A protein surface that mixes exposed backbone, aromatic rings, small hydroxyl groups and charges of both signs poses an awkward problem: a binder must cover the greasy parts while replacing the hydrogen bonds that the polar parts made with water. Here that surface belonged to the probable endolytic peptidoglycan transglycosylase RlpA from Bacteroidota, and the binder was a 122-residue nanobody. Structures and changes in binding alike were predicted by computer, not measured at the bench.

Target sequence: MKKFLYLFVTIIVFTSCGKYVTKTGKASYYSDNLRGNKTANGERYQPSEYTAAHKKLPFNTTVKVTNLNNNKTVTVRINDRGPYVSGRIIDLSKAAAKELGMLNSGVVNVKIKYKRKNQ

Starting nanobody, numbered sequentially rather than by an antibody scheme: QVQLVESGGGVVQAGGSLRLSCAASGSGFRILAMAWYRQAPGNVRRLVAAIEVKEGTTNYEDSVRGRFTISRDNAENTVSLQMNSLKPEDTAIYYCNVYARDLEDGGVFHSWGQGTQVTVSS

This is the structural model for those sequences.
């Protein structure tokens, strides 16, 4: 009886079920003029950090971004809101955009992948 | 840089109407979208409505859909928010927002107005 209760508690703790979501769209990156400006979550934008804007994802959600033109990837944390332009799904920090090899292009097609909140 | 001048806020009875307006000025950028956000006491700033410059596509928060209308004027550097059937829950500071591309460095940025108070009394 005690071992069954322990097993059930362990399963409940470790059976948190989340599904990954994949979306495609366009990405751009922040102007250097935004350095030090507050983002929607109240942090200050630092171009060297790996952060991004998304329309709806909870703040601090981790998102994997793949540049579909070169297959480079970067992981970012959501700390801002937007963009509200059709076809644009994420705005990246300068460091994230550099790692994706997108600074010359300005706007690239991306795939984003993130864990859906439990429902 | 972008300068934003908001107008049209105030106090109105429930069921009434207000129209907010925001004019954008400056050089060195291309506006991609204009929007209105609001912040109620104790809450985060949230999108109310947005309009794209190029395609004219609009986006609305669910609670205002059918009651609020975002539009641009013929000059396309002025955005308006027509707010009808106002409820006490619409009481907030309303902020104009511009999403633009910096023509010098190629990146995107937001600019914010100073905010205008809307108060809906019962």
């Amino acid at each position: 009886m005690k071992k069954f209760l322990y097993l059930f508690v362990t399963i409940i703790v470790f059976t948190s079920c989340g599904k990954y979501v994949t979306k495609t769209g366009k990405a751009s990156y922040y102007s250097d003029n935004l350095r030090g400006n507050k983002t929607a979550n109240g942090e200050r934008y630092q171009p060297s950090e790996y952060t991004a804007a998304h329309k709806k994802l909870p703040f601090n959600t981790t998102v994997k971004v793949t540049n579909l033109n070169n297959n480079k990837t970067v992981t970012v944390r959501i700390n801002d809101r937007g963009p509200y332009v059709s076809g644009r799904i994420i705005d990246l920090s300068k460091a994230a955009a550099k790692e994706l090899g997108m600074l010359n292009s300005g706007v690239v097609n991306v795939k984003i992948k993130y864990k859906r909140k439990n429902q | 840089q972008v300068q934003l001048v908001e107008s049209g806020g105030g106090v109105v009875q429930a069921g009434g109407s207000l129209r907010l307006s925001c004019a954008a000025s400056g050089s060195g950028f291309r506006i991609l979208a204009m929007a209105w956000y609001r912040q109620a006491p104790g809450n985060v700033r949230r999108l109310v409505a947005a309009i794209e410059v190029k395609e004219g596509t609009t986006n609305y928060e669910d609670s205002v859909r059918g009651r609020f209308t975002i539009s641009r004027d013929n000059a396309e550097n002025t955005v308006s928010l027509q707010m009808n059937s106002l409820k006490p829950e619409d009481t907030a500071i309303y902020y104009c927002n511009v999403y633009a591309r910096d023509l010098e460095d190629g990146g995107v940025f937001h600019s914010w107005g100073q905010g205008t108070q809307v108060t809906v009394s019962s």

In the starting model, the binder's CDR3 ran along target residues Ser28 to Leu34 and reached target Pro83, Val85 and Asp91. CDR2 and framework Leu47 met the target loop from Tyr84 to Ser86. Each step was built on, and compared with, the parent sequence, meaning the best design up to that point.

Step 1 made p.Val108Ala in CDR3, where valine formed backbone hydrogen bonds with target Tyr29 and Ser31 and rested against target Tyr30 and Asp91. In the modelled complex, this was a strongly affinity-reducing change. No reliable binding arrangement emerged. Alanine can make the same backbone bonds, so the two missing methyl groups probably supplied packing or favored an extended backbone.

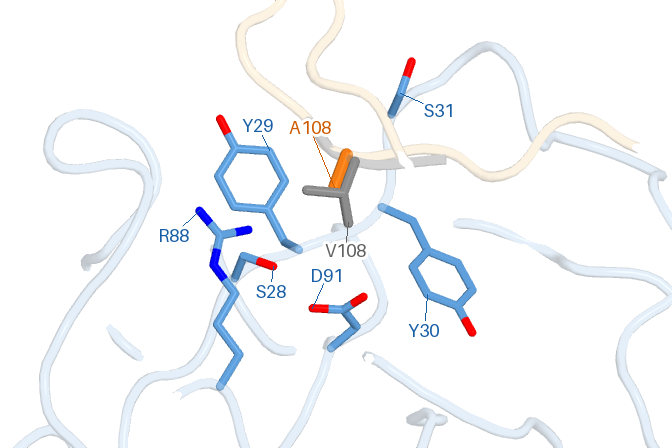
Binder p.Val108Ala near target Tyr29, Tyr30, Ser31 and Asp91, with the old side chain gray, the new one orange and target residues blue. Throughout, dashed lines are the polar contacts of just the one model drawn; only those that persist from model to model count as bonds in the text.

Step 2 combined p.Tyr99Arg and p.Gly106Thr in CDR3. The tyrosine hydrogen-bonded to target Ser28 and Asp91 and lay against target Pro83, Val85 and Asp91, while the glycine grazed target Tyr29. Predicted affinity went down sharply, and the binder could not be placed with confidence. Arginine might have paired with the aspartate but lacks a ring for packing, although neither substitution could be blamed separately.

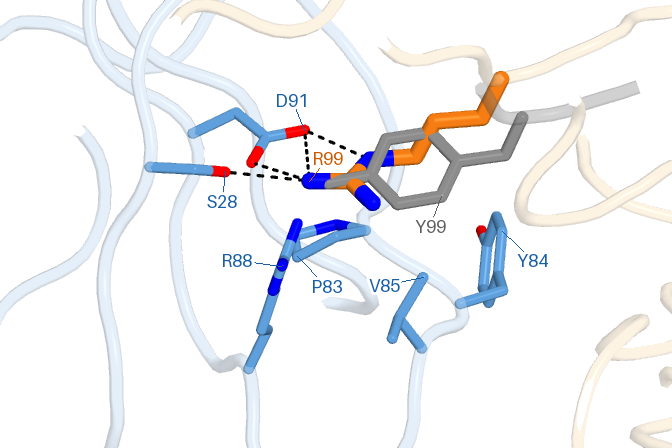
Binder p.Tyr99Arg among target Ser28, Pro83, Val85, Arg88 and Asp91.

Step 3 paired p.Asp105Glu with p.Gly107Ile, also in CDR3. The aspartate made hydrogen bonds with target Tyr29, Ser31 and the backbone of Asp32, close to that residue's negative charge. The glycine brushed target Tyr29, Tyr30 and Ser31. The variant behaved in the prediction as a severely compromised binder, with no dependable pose. A branched side chain replacing glycine could have crowded the loop, but the pairing left the cause open.

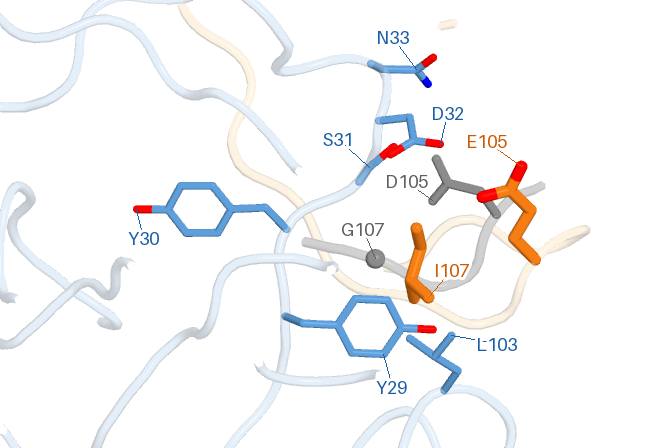
Binder p.Asp105Glu and p.Gly107Ile beside target Tyr29, Tyr30, Ser31 and Asp32.

Step 4 made p.Tyr99His alone, replacing the ring that spanned target Ser28, Pro83, Val85 and Asp91. Against this target, the substitution was computed to be highly unfavorable. The complex was too uncertain for contacts to be read. Histidine is aromatic but shorter and more polar, and probably could not reproduce tyrosine's combination of reach and packing.

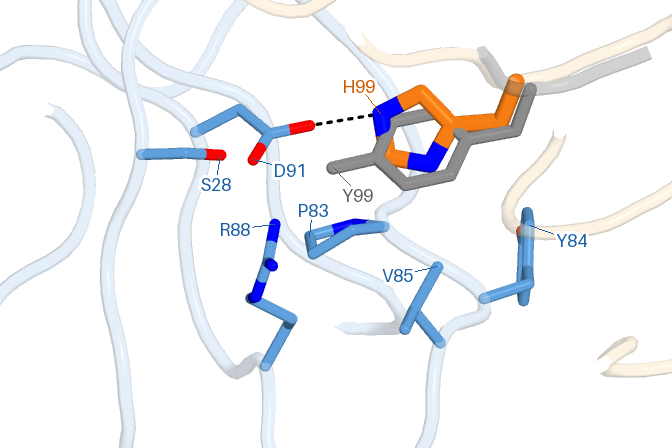
Binder p.Tyr99His with target Ser28, Pro83, Val85 and Asp91.

Step 5 introduced p.Gly107Thr at the glycine that skimmed target Tyr29, Tyr30 and Ser31. The predicted effect was unfavorable for binding. Threonine pressed against all three, and binder Val44 and Asn59 gained contacts with target Asn41 and Tyr84, respectively. However, binder Asp105 lost its hydrogen bonds to target Tyr29 and Ser31, suggesting that the added bulk had disturbed a neighbor.

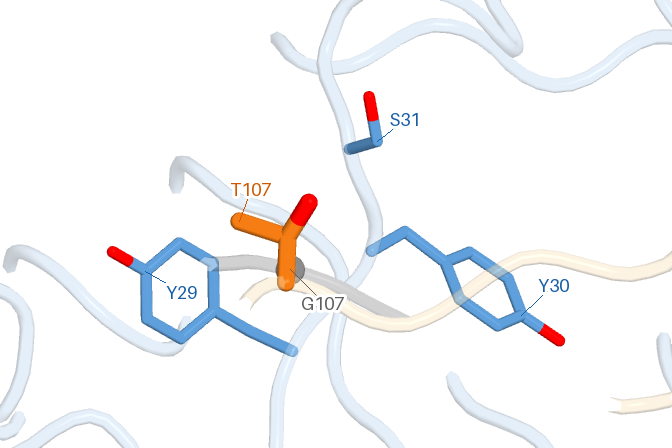
Binder p.Gly107Thr beside target Tyr29, Tyr30 and Ser31.

Step 6 joined p.Glu55Asp in CDR2 with p.Asp105Glu. Binder Glu55 had no stable target contact, whereas Asp105 bonded to target Tyr29, Ser31 and Asp32. For the binder in complex with the target, the pair was predicted to be affinity-enhancing, and it became the parent sequence.

Binder Asp55 still had no steady partner, and Glu105 kept only its proximity to target Asp32. Binder Asp102 gained a hydrogen bond and packing with target Ser31, while binder Ala50 and Val108 lost contact with target Tyr84 and Asp91, respectively. These contacts did not clearly explain the gain, and neither substitution was isolated. The tolerance of Glu105 did point toward the isoleucine as the trouble in step 3.

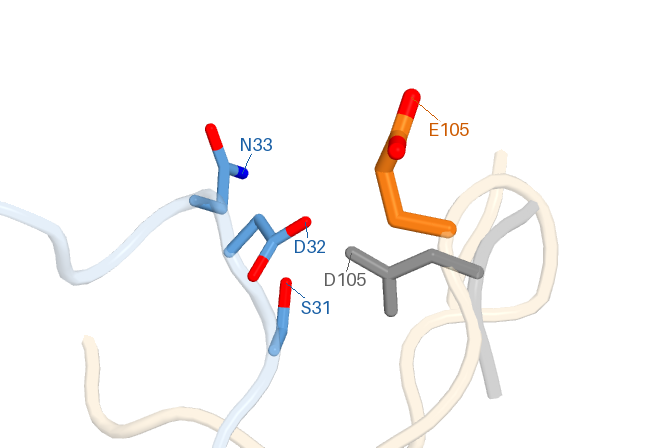
Binder p.Asp105Glu near target Ser31, Asp32 and Asn33.

Step 7 made p.Glu52Asp in CDR2, shortening a glutamate that leaned on target Val85 and Ser86 and bonded to the serine's backbone and side chain. Predicted affinity went up, and the substitution was carried forward. Aspartate kept the valine contact and the bond to the backbone. Binder Asp55 now bonded to target Ser86, and binder Ala50 regained target Tyr84. The shorter acid may have let CDR2 settle more snugly against the target loop.

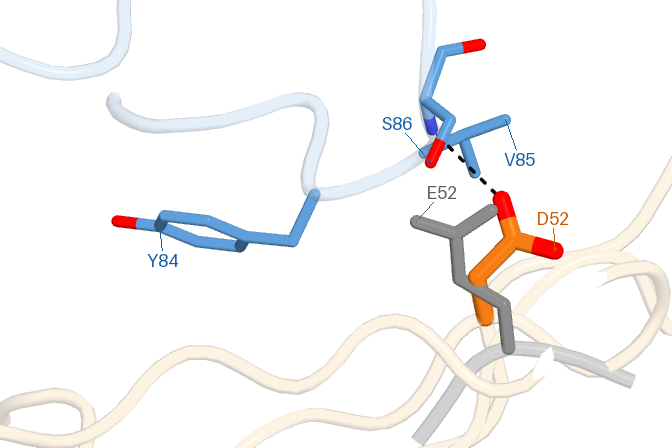
Binder p.Glu52Asp facing target Tyr84, Val85 and Ser86.

Step 8 tested p.Gly106Val, at a glycine in faint contact with target Tyr29 and Ser31. The variant was modelled as a binder roughly equivalent to the parent sequence and was not kept. Valine settled onto target Tyr29, and binder Asp52 and Tyr99 gained hydrogen bonds to target Ser86 and Arg88, respectively. Meanwhile, binder Asp52 left target Val85, and binder Asp102 lost its bonds to target Ser31 and Asn33. Gains and losses plausibly cancelled.

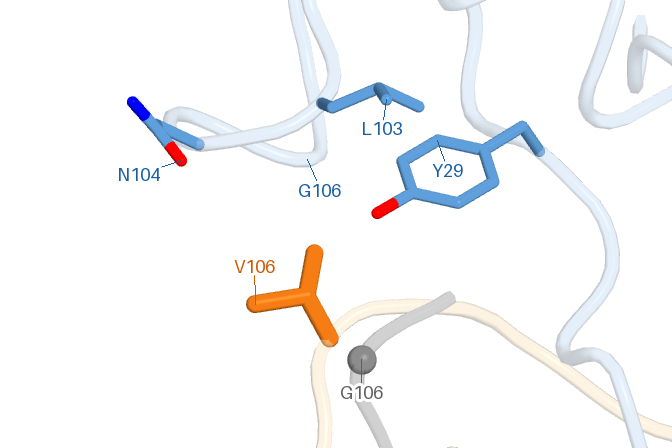
Binder p.Gly106Val near target Tyr29, Leu103 and Asn104.

Step 9 combined p.Ala50Tyr in CDR2 with p.Gly107Asp. The alanine sat against target Tyr84, and the glycine lay lightly along target Tyr29 to Ser31. With this target, the combination was predicted to be very unfavorable, and it yielded no trustworthy pose. Either enlargement could have caused crowding, and the aspartate may also have been repelled by target Asp32.

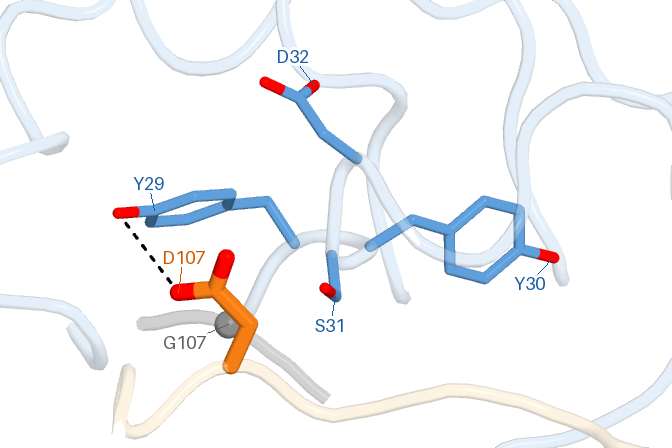
Binder p.Gly107Asp beside target Tyr29, Tyr30, Ser31 and Asp32.

Step 10 made p.Asp55Asn, removing the charge from a side chain that hydrogen-bonded to target Ser86. The computed effect on binding was unfavorable. Asparagine only grazed the serine, while binder Asp52 gained a bond to it and lost contact with target Val85. Because the two side chains are nearly the same size, the carboxylate's greater strength as a hydrogen-bond acceptor was a likely explanation.

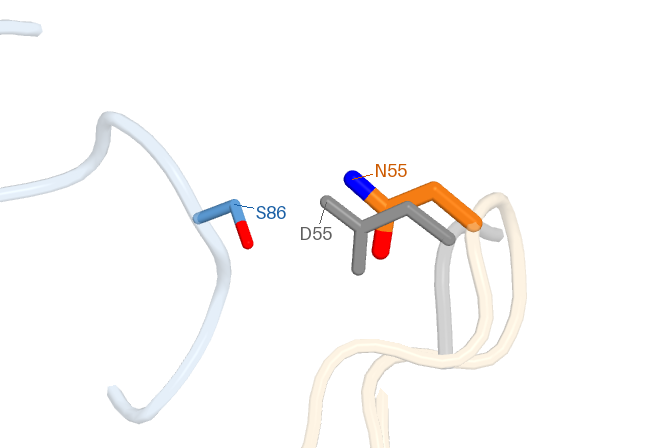
Binder p.Asp55Asn next to target Ser86.

Step 11 introduced p.Val108Tyr at the valine that touched target Tyr30 and paired with the backbone of target Tyr29 and Ser31. In the predicted complex, this change greatly reduced affinity. The backbone bonds survived, and the ring contacted target Ser28, Arg88 and Val107. Both it and binder Tyr99 bonded to that arginine, but the contact with target Tyr30 vanished, as did that of binder Asp52 with target Val85. Together with the alanine result, this suggested a site fitted to valine's size and shape.

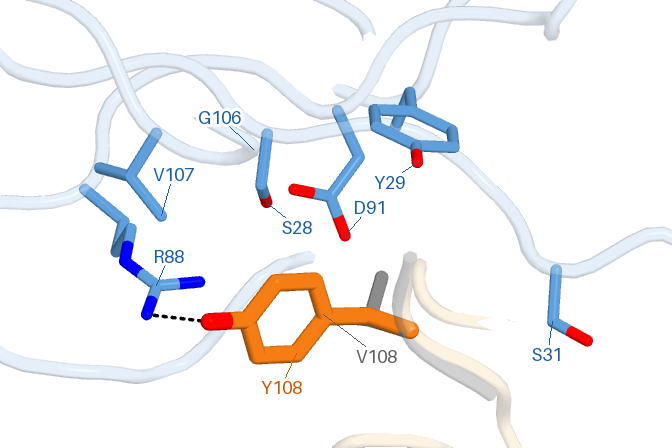
Binder p.Val108Tyr among target Ser28, Tyr29, Ser31, Arg88 and Val107.

Step 12 made p.Leu32Glu in CDR1, where leucine scarcely reached target Val85 and Arg88. Predicted affinity rose, and the variant became the parent sequence. Glutamate formed a salt bridge with target Arg88, and binder Tyr99 gained a hydrogen bond to the same residue. The benefit probably came from exchanging an underused hydrophobic group for a complementary charge, which may also have steadied the arginine.

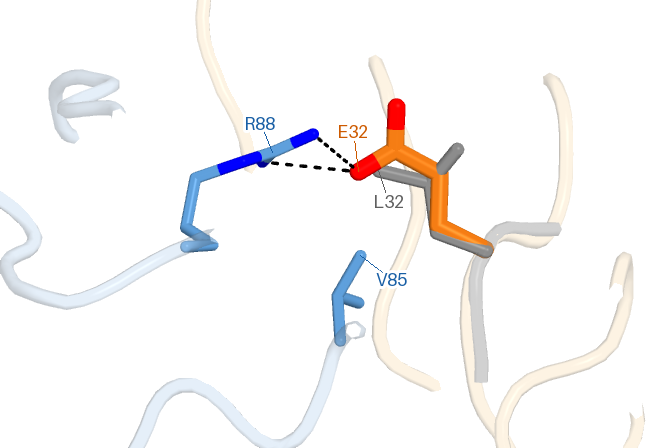
Binder p.Leu32Glu with target Val85 and Arg88.

Step 13 tested p.Ala33Ser in CDR1, at an alanine in marginal contact with target Tyr84 and Val85. The variant behaved as a compromised binder in the prediction. Serine bonded to the backbone of target Tyr84, and binder Glu105 no longer lay near target Asp32. Both changes looked helpful, so the contacts did not explain the result. Stripping water from the hydroxyl may have cost more than its new bond returned.

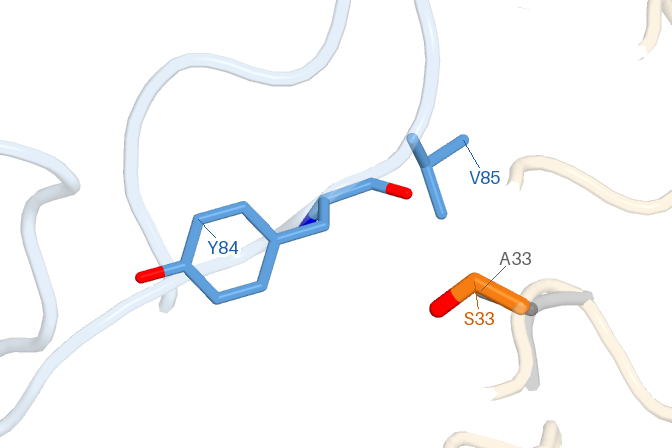
Binder p.Ala33Ser beside target Tyr84 and Val85.

Step 14 made p.Tyr99Met. The tyrosine by then bonded to target Ser28, Arg88 and Asp91, besides lying against target Pro83, Val85 and Asp91. The match with the target was predicted to be far less favorable. Methionine retained only the proline contact. Binder Arg101 gained a bond to target Ser28, but binder Asp52 and Asn59 lost their packing against the target loop. A flexible hydrophobic chain apparently could not stand in for a ring tipped with a hydroxyl.

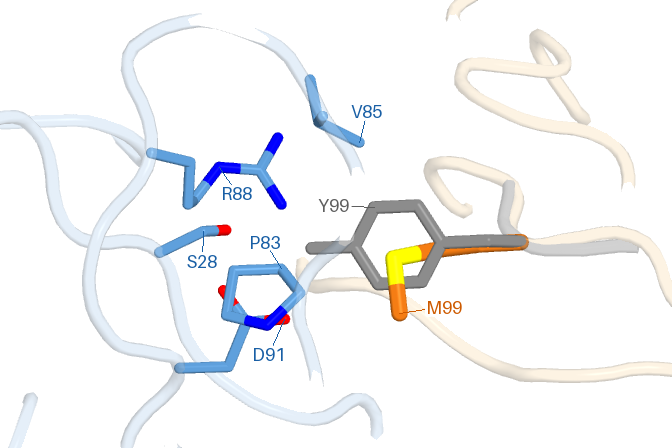
Binder p.Tyr99Met among target Ser28, Pro83, Val85, Arg88 and Asp91.

Step 15 paired p.Gly107Pro with p.Phe109Ile in CDR3. The glycine skirted target Tyr29 to Ser31, and the phenylalanine rested on target Leu34. The expected effect on binding was strongly unfavorable. Proline contacted target Tyr29 and Ser31, but isoleucine hardly reached target Leu34, which binder His110 now met. Among other losses, binder Asp102 gave up its bond to target Asn33. Proline's restricted backbone, the missing aromatic ring or both could have been responsible.

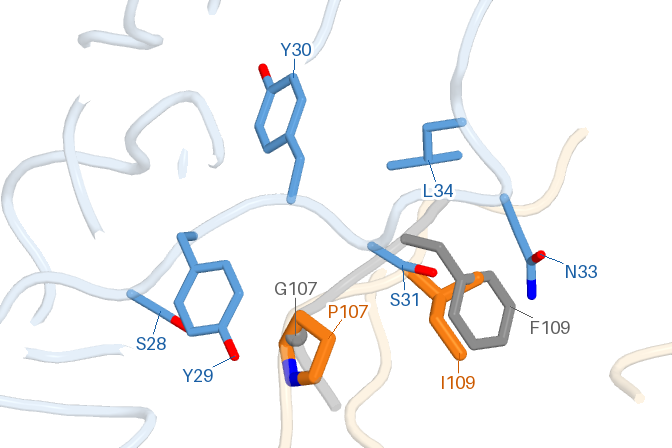
Binder p.Gly107Pro and p.Phe109Ile along target Tyr29, Ser31, Asn33 and Leu34.

Step 16 combined p.Ala50Met, at the contact with target Tyr84, and p.Tyr99Gly, at the side chain linking target Ser28, Pro83, Val85, Arg88 and Asp91. For the modelled complex, this was a severely affinity-reducing change. The binder shifted: methionine met target Lys55 and Tyr84, while glycine only brushed the latter. Binder residues 32, 33 and 35 gained packing on the target loop, whereas binder Leu47, Asp52 and Thr57 lost contacts there. Adding bulk in one place and removing it in another probably reseated the interface.

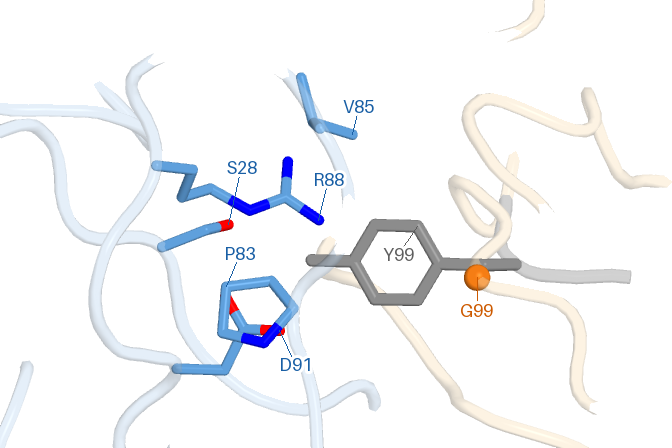
Binder p.Tyr99Gly with target Ser28, Pro83, Val85, Arg88 and Asp91.

Step 17 made p.Gly106Ala at the glycine lightly touching target Tyr29 and Ser31. Predicted affinity stayed about the same, and the parent sequence was retained. Alanine lay against target Tyr29, and binder Arg101 exchanged its proximity to target Arg88 for contact with target Val107, but binder Asp102 lost its bond to target Asn33. As with valine, there seemed to be room for a side chain but little to gain.

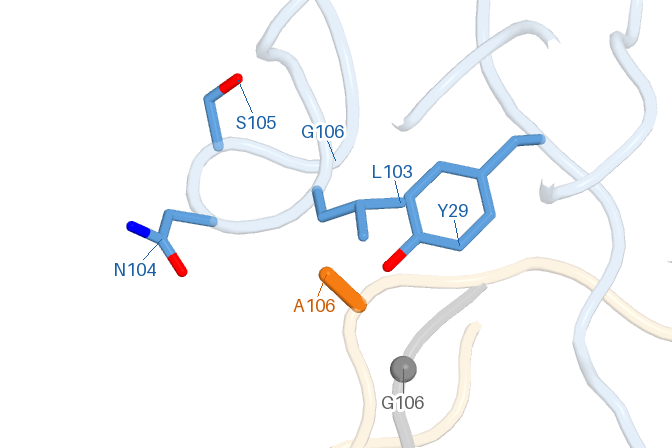
Binder p.Gly106Ala near target Tyr29, Leu103 and Asn104.

The best design overall came from step 12 and carried p.Leu32Glu, p.Glu52Asp, p.Glu55Asp and p.Asp105Glu. It was predicted to bind far better than the starting nanobody, and its interface was modelled with confidence.

Final sequence: QVQLVESGGGVVQAGGSLRLSCAASGSGFRIEAMAWYRQAPGNVRRLVAAIDVKDGTTNYEDSVRGRFTISRDNAENTVSLQMNSLKPEDTAIYYCNVYARDLEEGGVFHSWGQGTQVTVSS

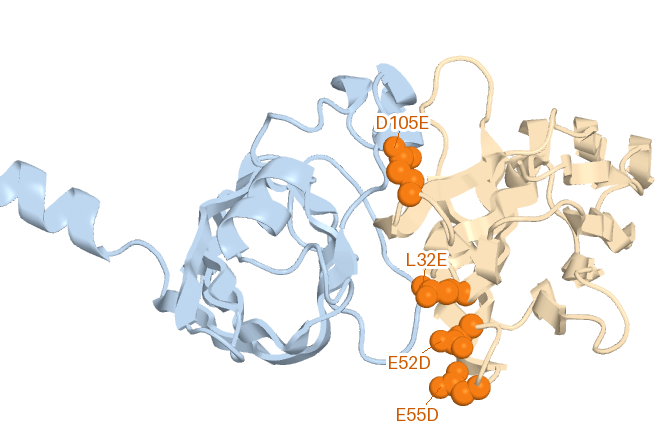
The whole final complex, with the target pale blue, the binder pale orange and side chains that differ from the start as orange spheres.

Taken together, the predictions favored a binder anchored by two CDR3 residues. Tyr99 supplied a ring against target Pro83 and Val85 and hydrogen bonds to target Ser28, Arg88 and Asp91. Val108 supplied a compact branched side chain against target Tyr30 while pairing with the neighboring target backbone. Around them, the best model kept binder Phe109 on target Leu34, binder Asp102 bonded to target Asn33, and binder Leu47, Ala50 and Asn59 against target Tyr84, although none of these supporting residues was tested alone.

The predicted gains came from acidic side chains around that core: glutamate at binder position 32 for target Arg88, and short aspartates at binder positions 52 and 55 for target Ser86. The separate contribution of binder Glu105 remained unknown. Glycine was preferred at binder position 107, whereas position 106 accepted alanine or valine without benefit. The predictions argued against replacing the binder's Tyr99, shrinking or enlarging Val108, neutralizing Asp55 or adding a hydroxyl at Ala33, even when the substitution brought new contacts.